Side-chain swaps in a nanobody against a DUF493 protein

The target was a DUF493 domain-containing protein from Desulfobulbales, with this sequence: MNLQDHRPHIVYPCIWSYKVIGEEADLLRQAILQACAPHPVKITVGRSSRGGRYHSLEATIEIGDEQTRLTIFERLKNHPAVKILL

The starting binder was a nanobody of 121 residues: QVQLVESGGGSVQAGGSLRLSCAASGYTYDDYNMAWFRQAPGKGDERVAVIDIRFGFTNYADSVKGRFTISQDNAKNTVYLQMNSLKPEDTALYYCASWPFGSGSLDDYNWGQGTQVTVSS

This is the structural model for those sequences.
Amino acid sequence: MNLQDHRPHIVYPCIWSYKVIGEEADLLRQAILQACAPHPVKITVGRSSRGGRYHSLEATIEIGDEQTRLTIFERLKNHPAVKILL
Amino acid sequence: QVQLVESGGGSVQAGGSLRLSCAASGYTYDDYNMAWFRQAPGKGDERVAVIDIRFGFTNYADSVKGRFTISQDNAKNTVYLQMNSLKPEDTALYYCASWPFGSGSLDDYNWGQGTQVTVSS
Repeated sequence: MNLQDHRPHIVYPCIWSYKVIGEEADLLRQAILQACAPHPVKITVGRSSRGGRYHSLEATIEIGDEQTRLTIFERLKNHPAVKILL
Repeated sequence: QVQLVESGGGSVQAGGSLRLSCAASGYTYDDYNMAWFRQAPGKGDERVAVIDIRFGFTNYADSVKGRFTISQDNAKNTVYLQMNSLKPEDTALYYCASWPFGSGSLDDYNWGQGTQVTVSS
């Protein structure tokens, strides 16, 4: 086993999860659907913050290669409704 | 330079529990992520759990949901991975990572050396 680079080697296809946080739950859902299209995605609703200001959604999707994983990440990161992306 | 040191690995029977620690030092910023990855023999790496240090949001791989919990101790600059209901397929080298907020490329990550977890049936 070689971990000299200490960089994970992700094997595709794999199931990947993105968590998006923002102030507008409906816009977060739209961001996930737009970023993941045309791939099927499972969306799970997380808890809001105590003041109700922040909403959390999780997008679970099968990813076929690293370029797709990064493309979806960048689409979510650049969407104005997404304040935090995991 | 951010440095990450894992501990808490070991051997345990199926159904058992372990708690891993990742101590971080050298931080020069306050908004970053930390995560646990694992590498099983003959398999690709998997991101197991991630936490946003500033706000505490977490995310998990489906394979560990309900069994593993990532948490942080801000006073000690340490994140933990509580692993319950362990299965033989959880056997892997577990290592932690940190990276600045907003980075999606694994090339930007800081990596620890890892700690071995072995689960016997």

I number residues sequentially along each chain, without an antibody scheme. Every structure here was computed rather than measured, as was every verdict on whether binding rose, fell or held.

In the starting model, the binder's CDR2 loop lay against target strands carrying Ser17, Lys19, Ile21, Ile84 and Leu86. Its framework and part of CDR3 held the target loop from His6 to Ile10, and CDR3 also reached the target's helical Lys77. Each mutant was built on the best design so far and compared with it.

The first swap, Asp107→Gly, rendered the binder neither more nor less potent in the prediction. The CDR3 aspartate had formed a salt bridge with target Arg7, whereas glycine made no lasting contact. That bridge therefore seemed dispensable, but the starting design stayed in place.

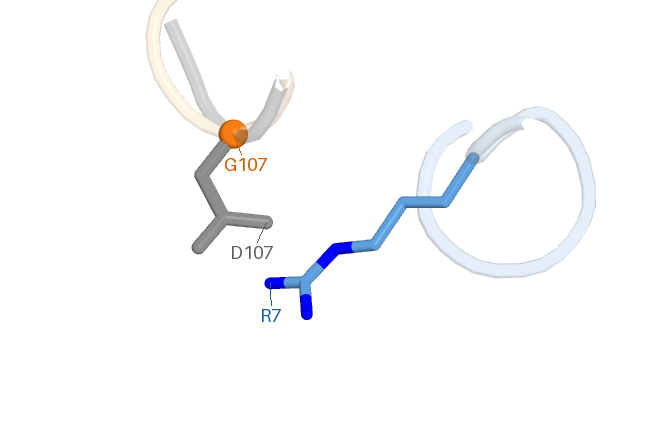
Asp107→Gly is shown beside target Arg7, with the old side chain gray, the new one orange and target residues blue. Dashes in these pictures mark polar contacts in a single prediction; a bond that most other predictions lack is treated as absent in the text.

Predicted affinity decreased following Phe57→His and Gly102→Leu together. In CDR2, histidine still rested against target Ile21 and Ile84, though it offered these greasy residues a more polar ring. In CDR3, leucine touched target Lys77 but lacked glycine's backbone hydrogen bond to it. Either swap could have been responsible.

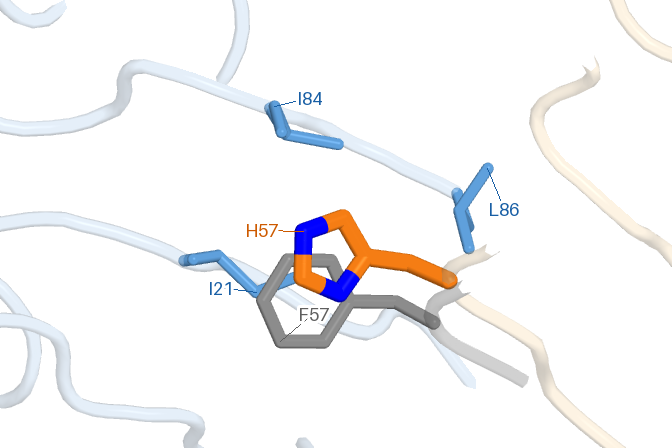
Phe57→His is shown with target Ile21, Ile84 and Leu86.

Modelled binding by the Asn33→Tyr mutant resembled that of the starting design. The CDR1 asparagine had only grazed target Leu86, while tyrosine settled against it and hydrogen bonded to the backbone of target Leu85. The added contacts brought no evident benefit, and the swap was left behind.

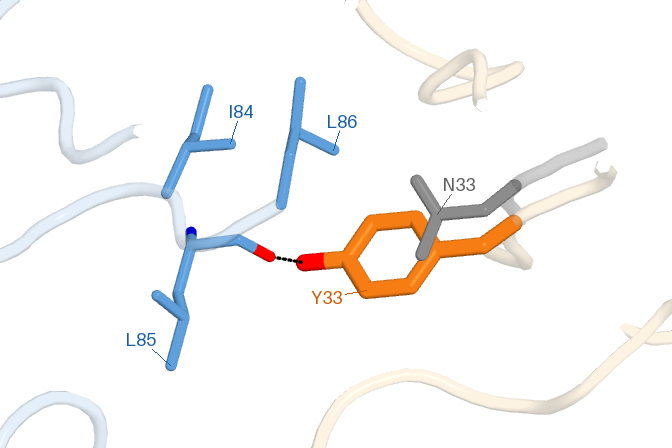
Asn33→Tyr is shown with target Ile84, Leu85 and Leu86.

Following Asn59→Tyr and Phe101→Tyr, predicted binding was enhanced. In CDR2, Asn59 had hydrogen bonded to target Ser17 and touched Lys19. Tyrosine gave up that bond and spread across the target's Ser17, Lys19, Glu58 and Leu86. In CDR3, Tyr101 kept phenylalanine's contact with target Ile84 and added hydrogen bonds to the target backbone at Lys83 and Leu85. Broader packing or the new bonds could have helped, and both swaps were carried forward.

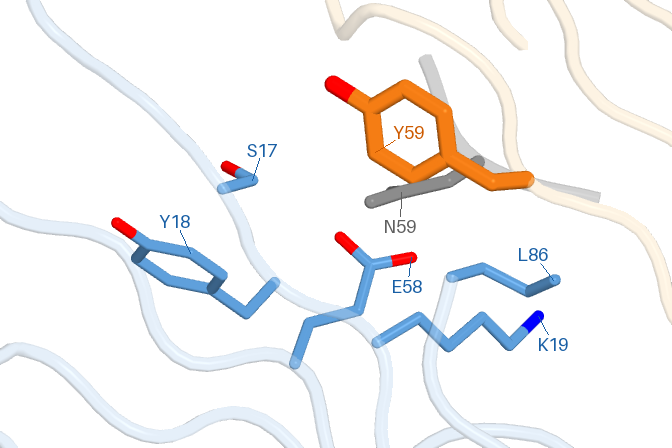
Asn59→Tyr is shown with target Ser17, Lys19, Glu58 and Leu86.

There was reason to expect that Phe57→Leu made binding weaker. The phenylalanine now touched target Tyr54 as well as Ile21 and Ile84, and leucine reached only the isoleucines. Since leucine is also hydrophobic, greasiness alone apparently did not satisfy this position, and the way the side chain fitted probably mattered.

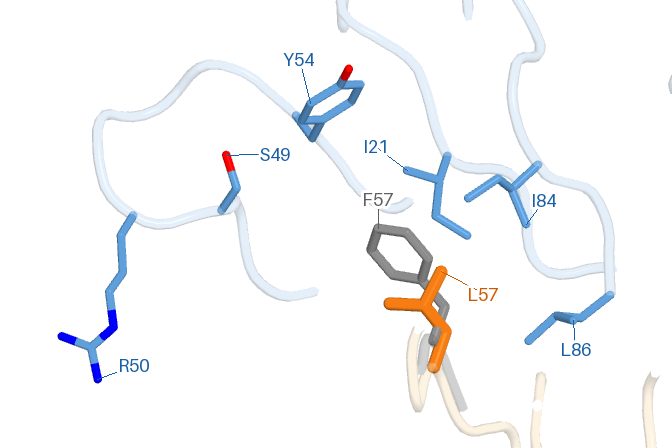
Phe57→Leu is shown with target Ile21, Tyr54 and Ile84.

Against the best design so far, Phe57→Val with Asp107→Ser was predicted to leave binding about unchanged. Valine lost target Tyr54 and Ile84, kept Ile21 and picked up Lys19 and Leu86, while binder Val50 also regained target Leu86. Serine gave up the salt bridge to target Arg7. So a ring at binder position 57 was not indispensable, perhaps because this repacking compensated in a way leucine's had not. Neither swap was kept.

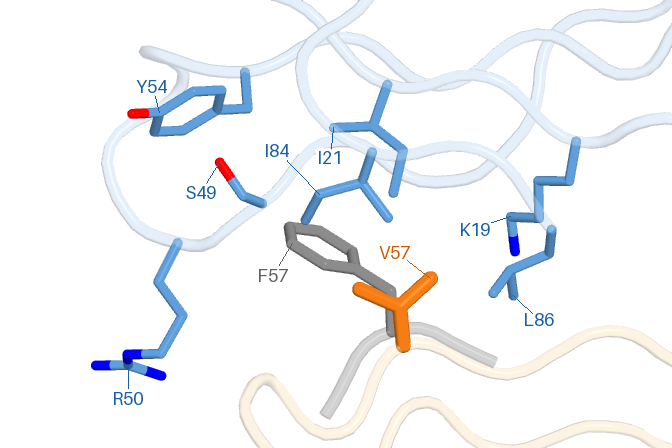
Phe57→Val is shown with target Lys19, Ile21, Tyr54, Ile84 and Leu86.

Tyr59→Lys with Leu106→Ile rendered the binder far less potent in the prediction. Lysine hydrogen bonded to target Ser17 and retained tyrosine's other neighbours, but it put a flexible, positive chain beside target Lys19. In CDR3, isoleucine kept leucine's contact with target Arg7 and lost Pro8. Binder Phe57 also slipped off target Tyr54. The damage could not be assigned to either swap alone.

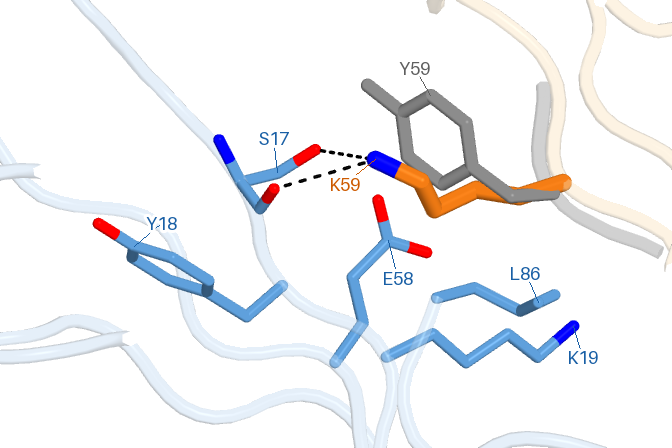
Tyr59→Lys is shown with target Ser17, Lys19, Glu58 and Leu86.

Computed affinity was maintained following Tyr101→Ile. Isoleucine lost the packing against target Ile84 and the hydrogen bonds to the target backbone at Lys83 and Leu85, with nothing stable in their place. This suggested that the earlier gain from the paired tyrosines owed more to binder position 59. Tyr101 nevertheless stayed.

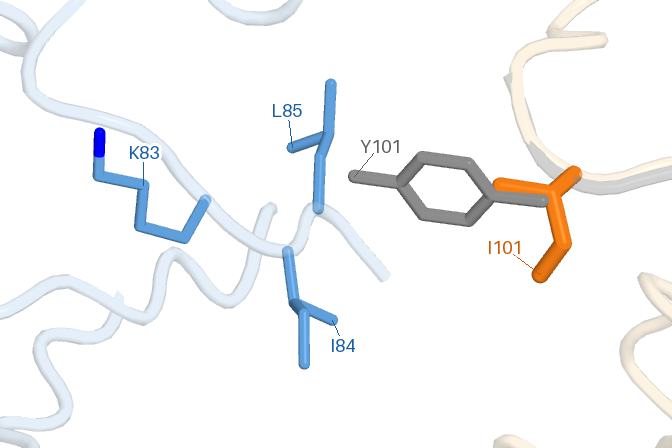
Tyr101→Ile is shown with target Lys83, Ile84 and Leu85.

Predicted binding by the Tyr59→Phe mutant resembled that of the best design so far. Phenylalanine covered the same target residues, Ser17, Lys19, Glu58 and Leu86. As the swap removed only a hydroxyl, the ring was probably the useful part, offering a flat face to the carbon stretches of these mostly polar side chains. Tyrosine was retained.

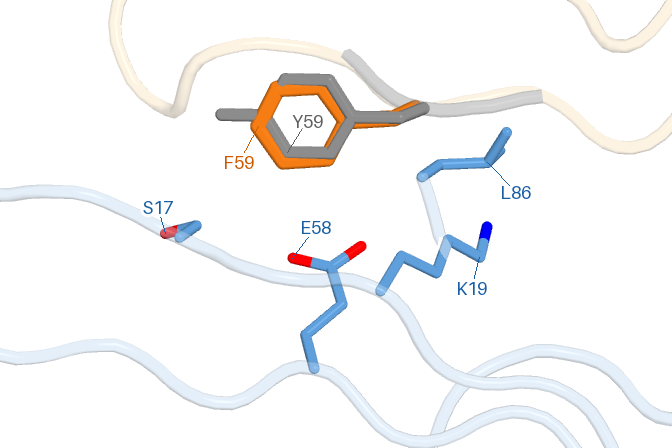
Tyr59→Phe is shown with target Ser17, Lys19, Glu58 and Leu86.

Following Gly102→Glu, modelled binding was reduced. Glycine's backbone hydrogen bond to target Lys77 disappeared, and glutamate merely brushed the target's Phe73, Glu74 and Lys77. You might have expected a salt bridge with that lysine, but none formed. A side chain here may have kept the CDR3 backbone from sitting comfortably against the target.

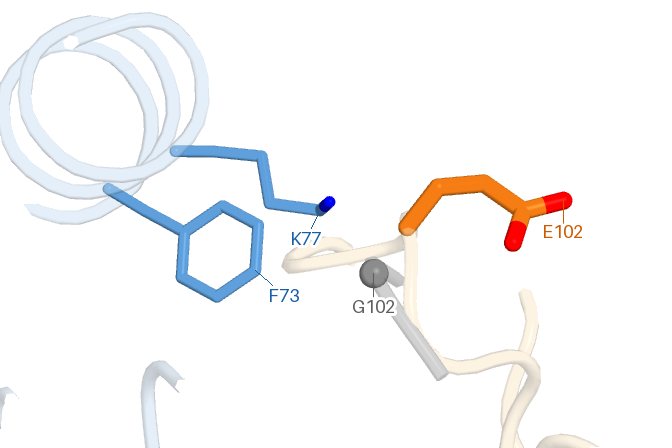
Gly102→Glu is shown with target Phe73 and Lys77.

There was reason to expect that Tyr29→Asp with Ser105→Pro made binding stronger. Position 29, in CDR1, had no lasting hold on the target before or after. In CDR3, serine had only skimmed the target's helical Leu70, whereas proline nestled against it. Proline offers a nonpolar ring and stiffens a loop, so it was the plausible contributor, although it was never tested alone. Elsewhere, binder Tyr95 gained a hydrogen bond to target His6, while backbone bonds to target His9 and Arg69 were lost. Both swaps were carried forward.

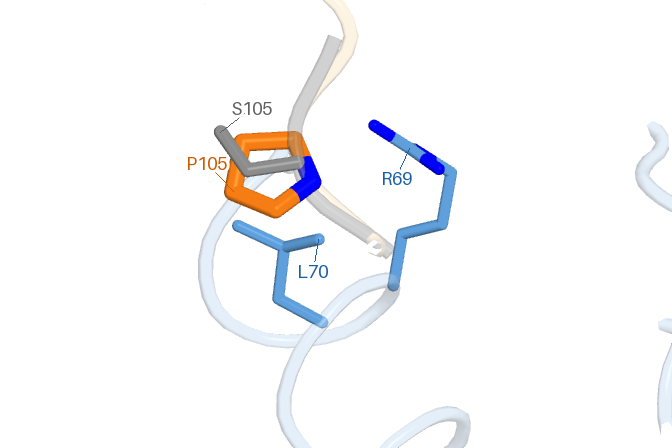
Ser105→Pro is shown with target Arg69 and Leu70.

Against this new best design, Leu106→Asn was predicted to leave a poorer binder. Leucine had been lying against target Ile10. Asparagine instead hydrogen bonded to target Arg7 and touched Leu70, and the whole binder shifted, gaining some contacts while its Tyr95 and Tyr101 lost hydrogen bonds to the target backbone. The hydrophobic leucine probably helped seat CDR3 on the target loop.

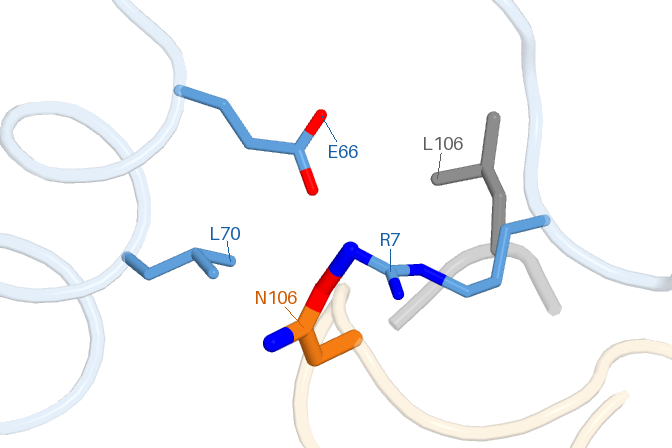
Leu106→Asn is shown with target Arg7, Glu66 and Leu70, with the old binder laid onto the new pose.

Trp99→Ser rendered the binder more potent in the prediction. Neither residue at this CDR3 position held a persistent contact with the target, so direct contacts did not explain the gain. Elsewhere, binder Asn33 and Asp45 gained hydrogen bonds to the target backbone at Leu85 and His9, respectively, while binder Lys65 lost its salt bridge to target Glu58. Removing a bulky ring may have let the loops settle differently. The swap was carried forward.

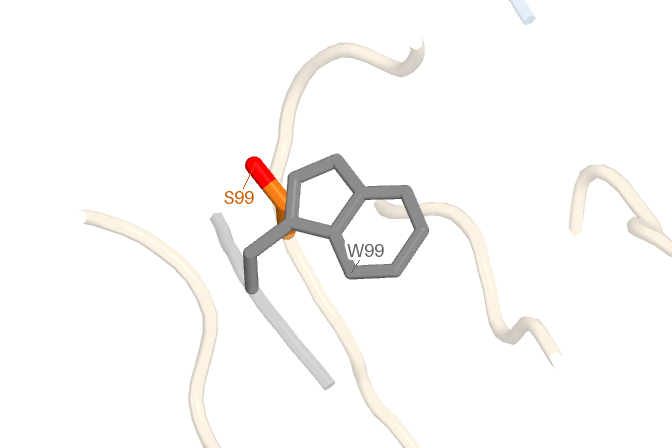
Trp99→Ser is shown with no target residue close enough to be drawn.

Predicted affinity decreased sharply following Tyr59→Asn with Gly104→Ser. Asparagine hydrogen bonded to target Ser17 and touched Lys19, but gave up the ring's packing against Ser17 and Glu58. In CDR3, serine lost the backbone hydrogen bond that glycine was again making to target Arg69. Its binder neighbours Gly102 and Ser103 also lost their bonds to target Leu85 and Trp16. Both the missing ring and a disturbed loop were plausible causes.

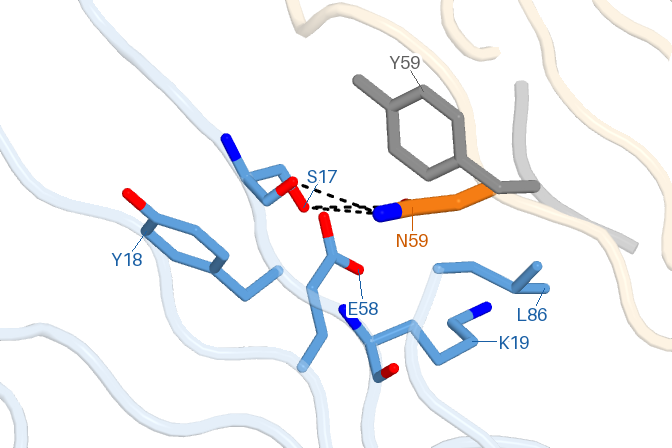
Tyr59→Asn is shown with target Ser17, Lys19, Glu58 and Leu86.

With Gly56→Arg and Tyr59→Arg, modelled binding trailed that of the best design so far. Position 56, in CDR2, engaged the target in neither form. Arg59 kept tyrosine's partners, adding a hydrogen bond to target Ser17, contact with Lys19 and a salt bridge with Glu58. These attractive additions may have been a poor substitute for a ring, though an indirect cost from binder Arg56 could not be excluded.

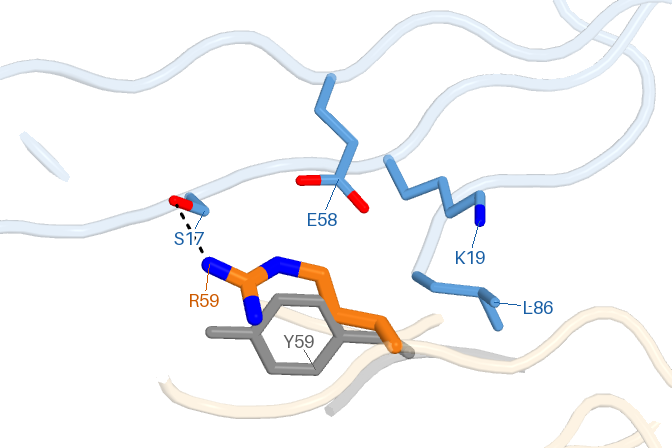
Tyr59→Arg is shown with target Ser17, Lys19, Glu58 and Leu86.

Following Gly102→Trp, predicted binding was greatly reduced. By this point, glycine's backbone was hydrogen bonded to that of target Leu85. Tryptophan lost that bond while spreading over target Lys77 and the stretch from Val82 to Leu85, and binder Asn33, Phe55 and Tyr101 lost contacts too. As with glutamate, a close backbone approach seemed worth more than an added side chain.

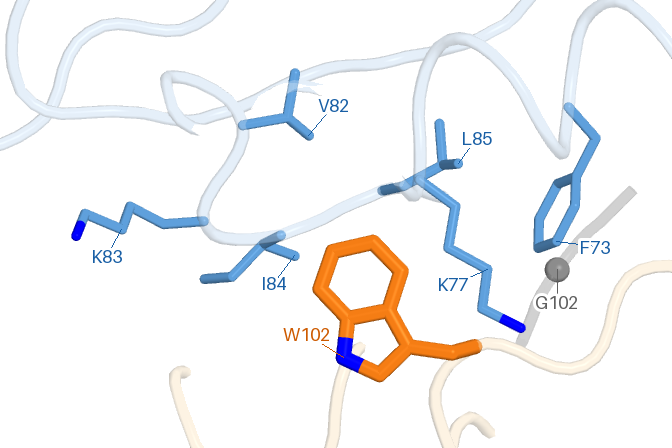
Gly102→Trp is shown with target Phe73, Lys77 and Val82 through Leu85, with the old binder laid onto the new pose.

The best design overall carried Tyr29→Asp, Asn59→Tyr, Trp99→Ser, Phe101→Tyr and Ser105→Pro. It was predicted to bind far better than the start, and its interface was modelled with confidence.

Its sequence was: QVQLVESGGGSVQAGGSLRLSCAASGYTDDDYNMAWFRQAPGKGDERVAVIDIRFGFTYYADSVKGRFTISQDNAKNTVYLQMNSLKPEDTALYYCASSPYGSGPLDDYNWGQGTQVTVSS

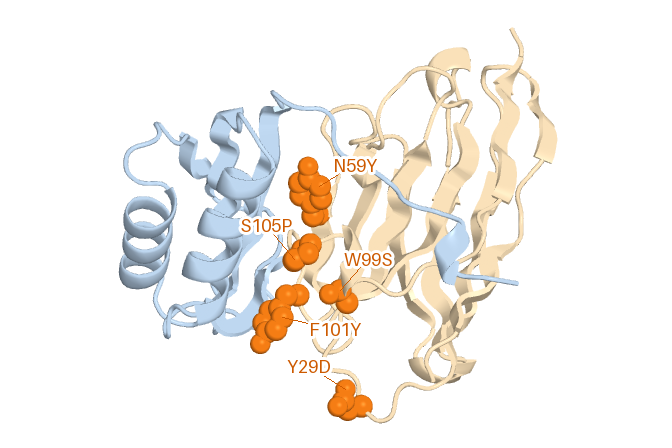
The whole final complex is shown with the target pale blue, the binder pale orange and the side chains that differ from the start as orange spheres.

So what did this target want from a binder? On its strands, the predictions favored an aromatic ring at binder position 59, either tyrosine or phenylalanine. Asparagine, lysine and arginine appeared only in poorer designs, although each comparison included a second swap. They also favored binder Phe57 over leucine against target Ile21, Tyr54 and Ile84, with valine tolerated in one paired mutant.

In CDR3, the predictions favored a compact loop with its backbone close to the target. That meant Gly102 bonded to target Leu85, Ser103 to target Trp16 and, with less certain importance, Gly104 to target Arg69. Nonpolar residues followed, with Pro105 against target Leu70 and Phe73, and Leu106 against target Pro8 and Ile10. Away from the contact surface, serine was preferred to tryptophan at binder position 99. The framework's Asp45, Arg47 and Trp111 also held the target but were never varied, while binder positions 33, 101 and 107 tolerated the swaps tried.

Above all, the predictions argued against adding a side chain at binder position 102, putting polar asparagine at 106, or trading the ring at 59 for extra hydrogen bonds or a salt bridge.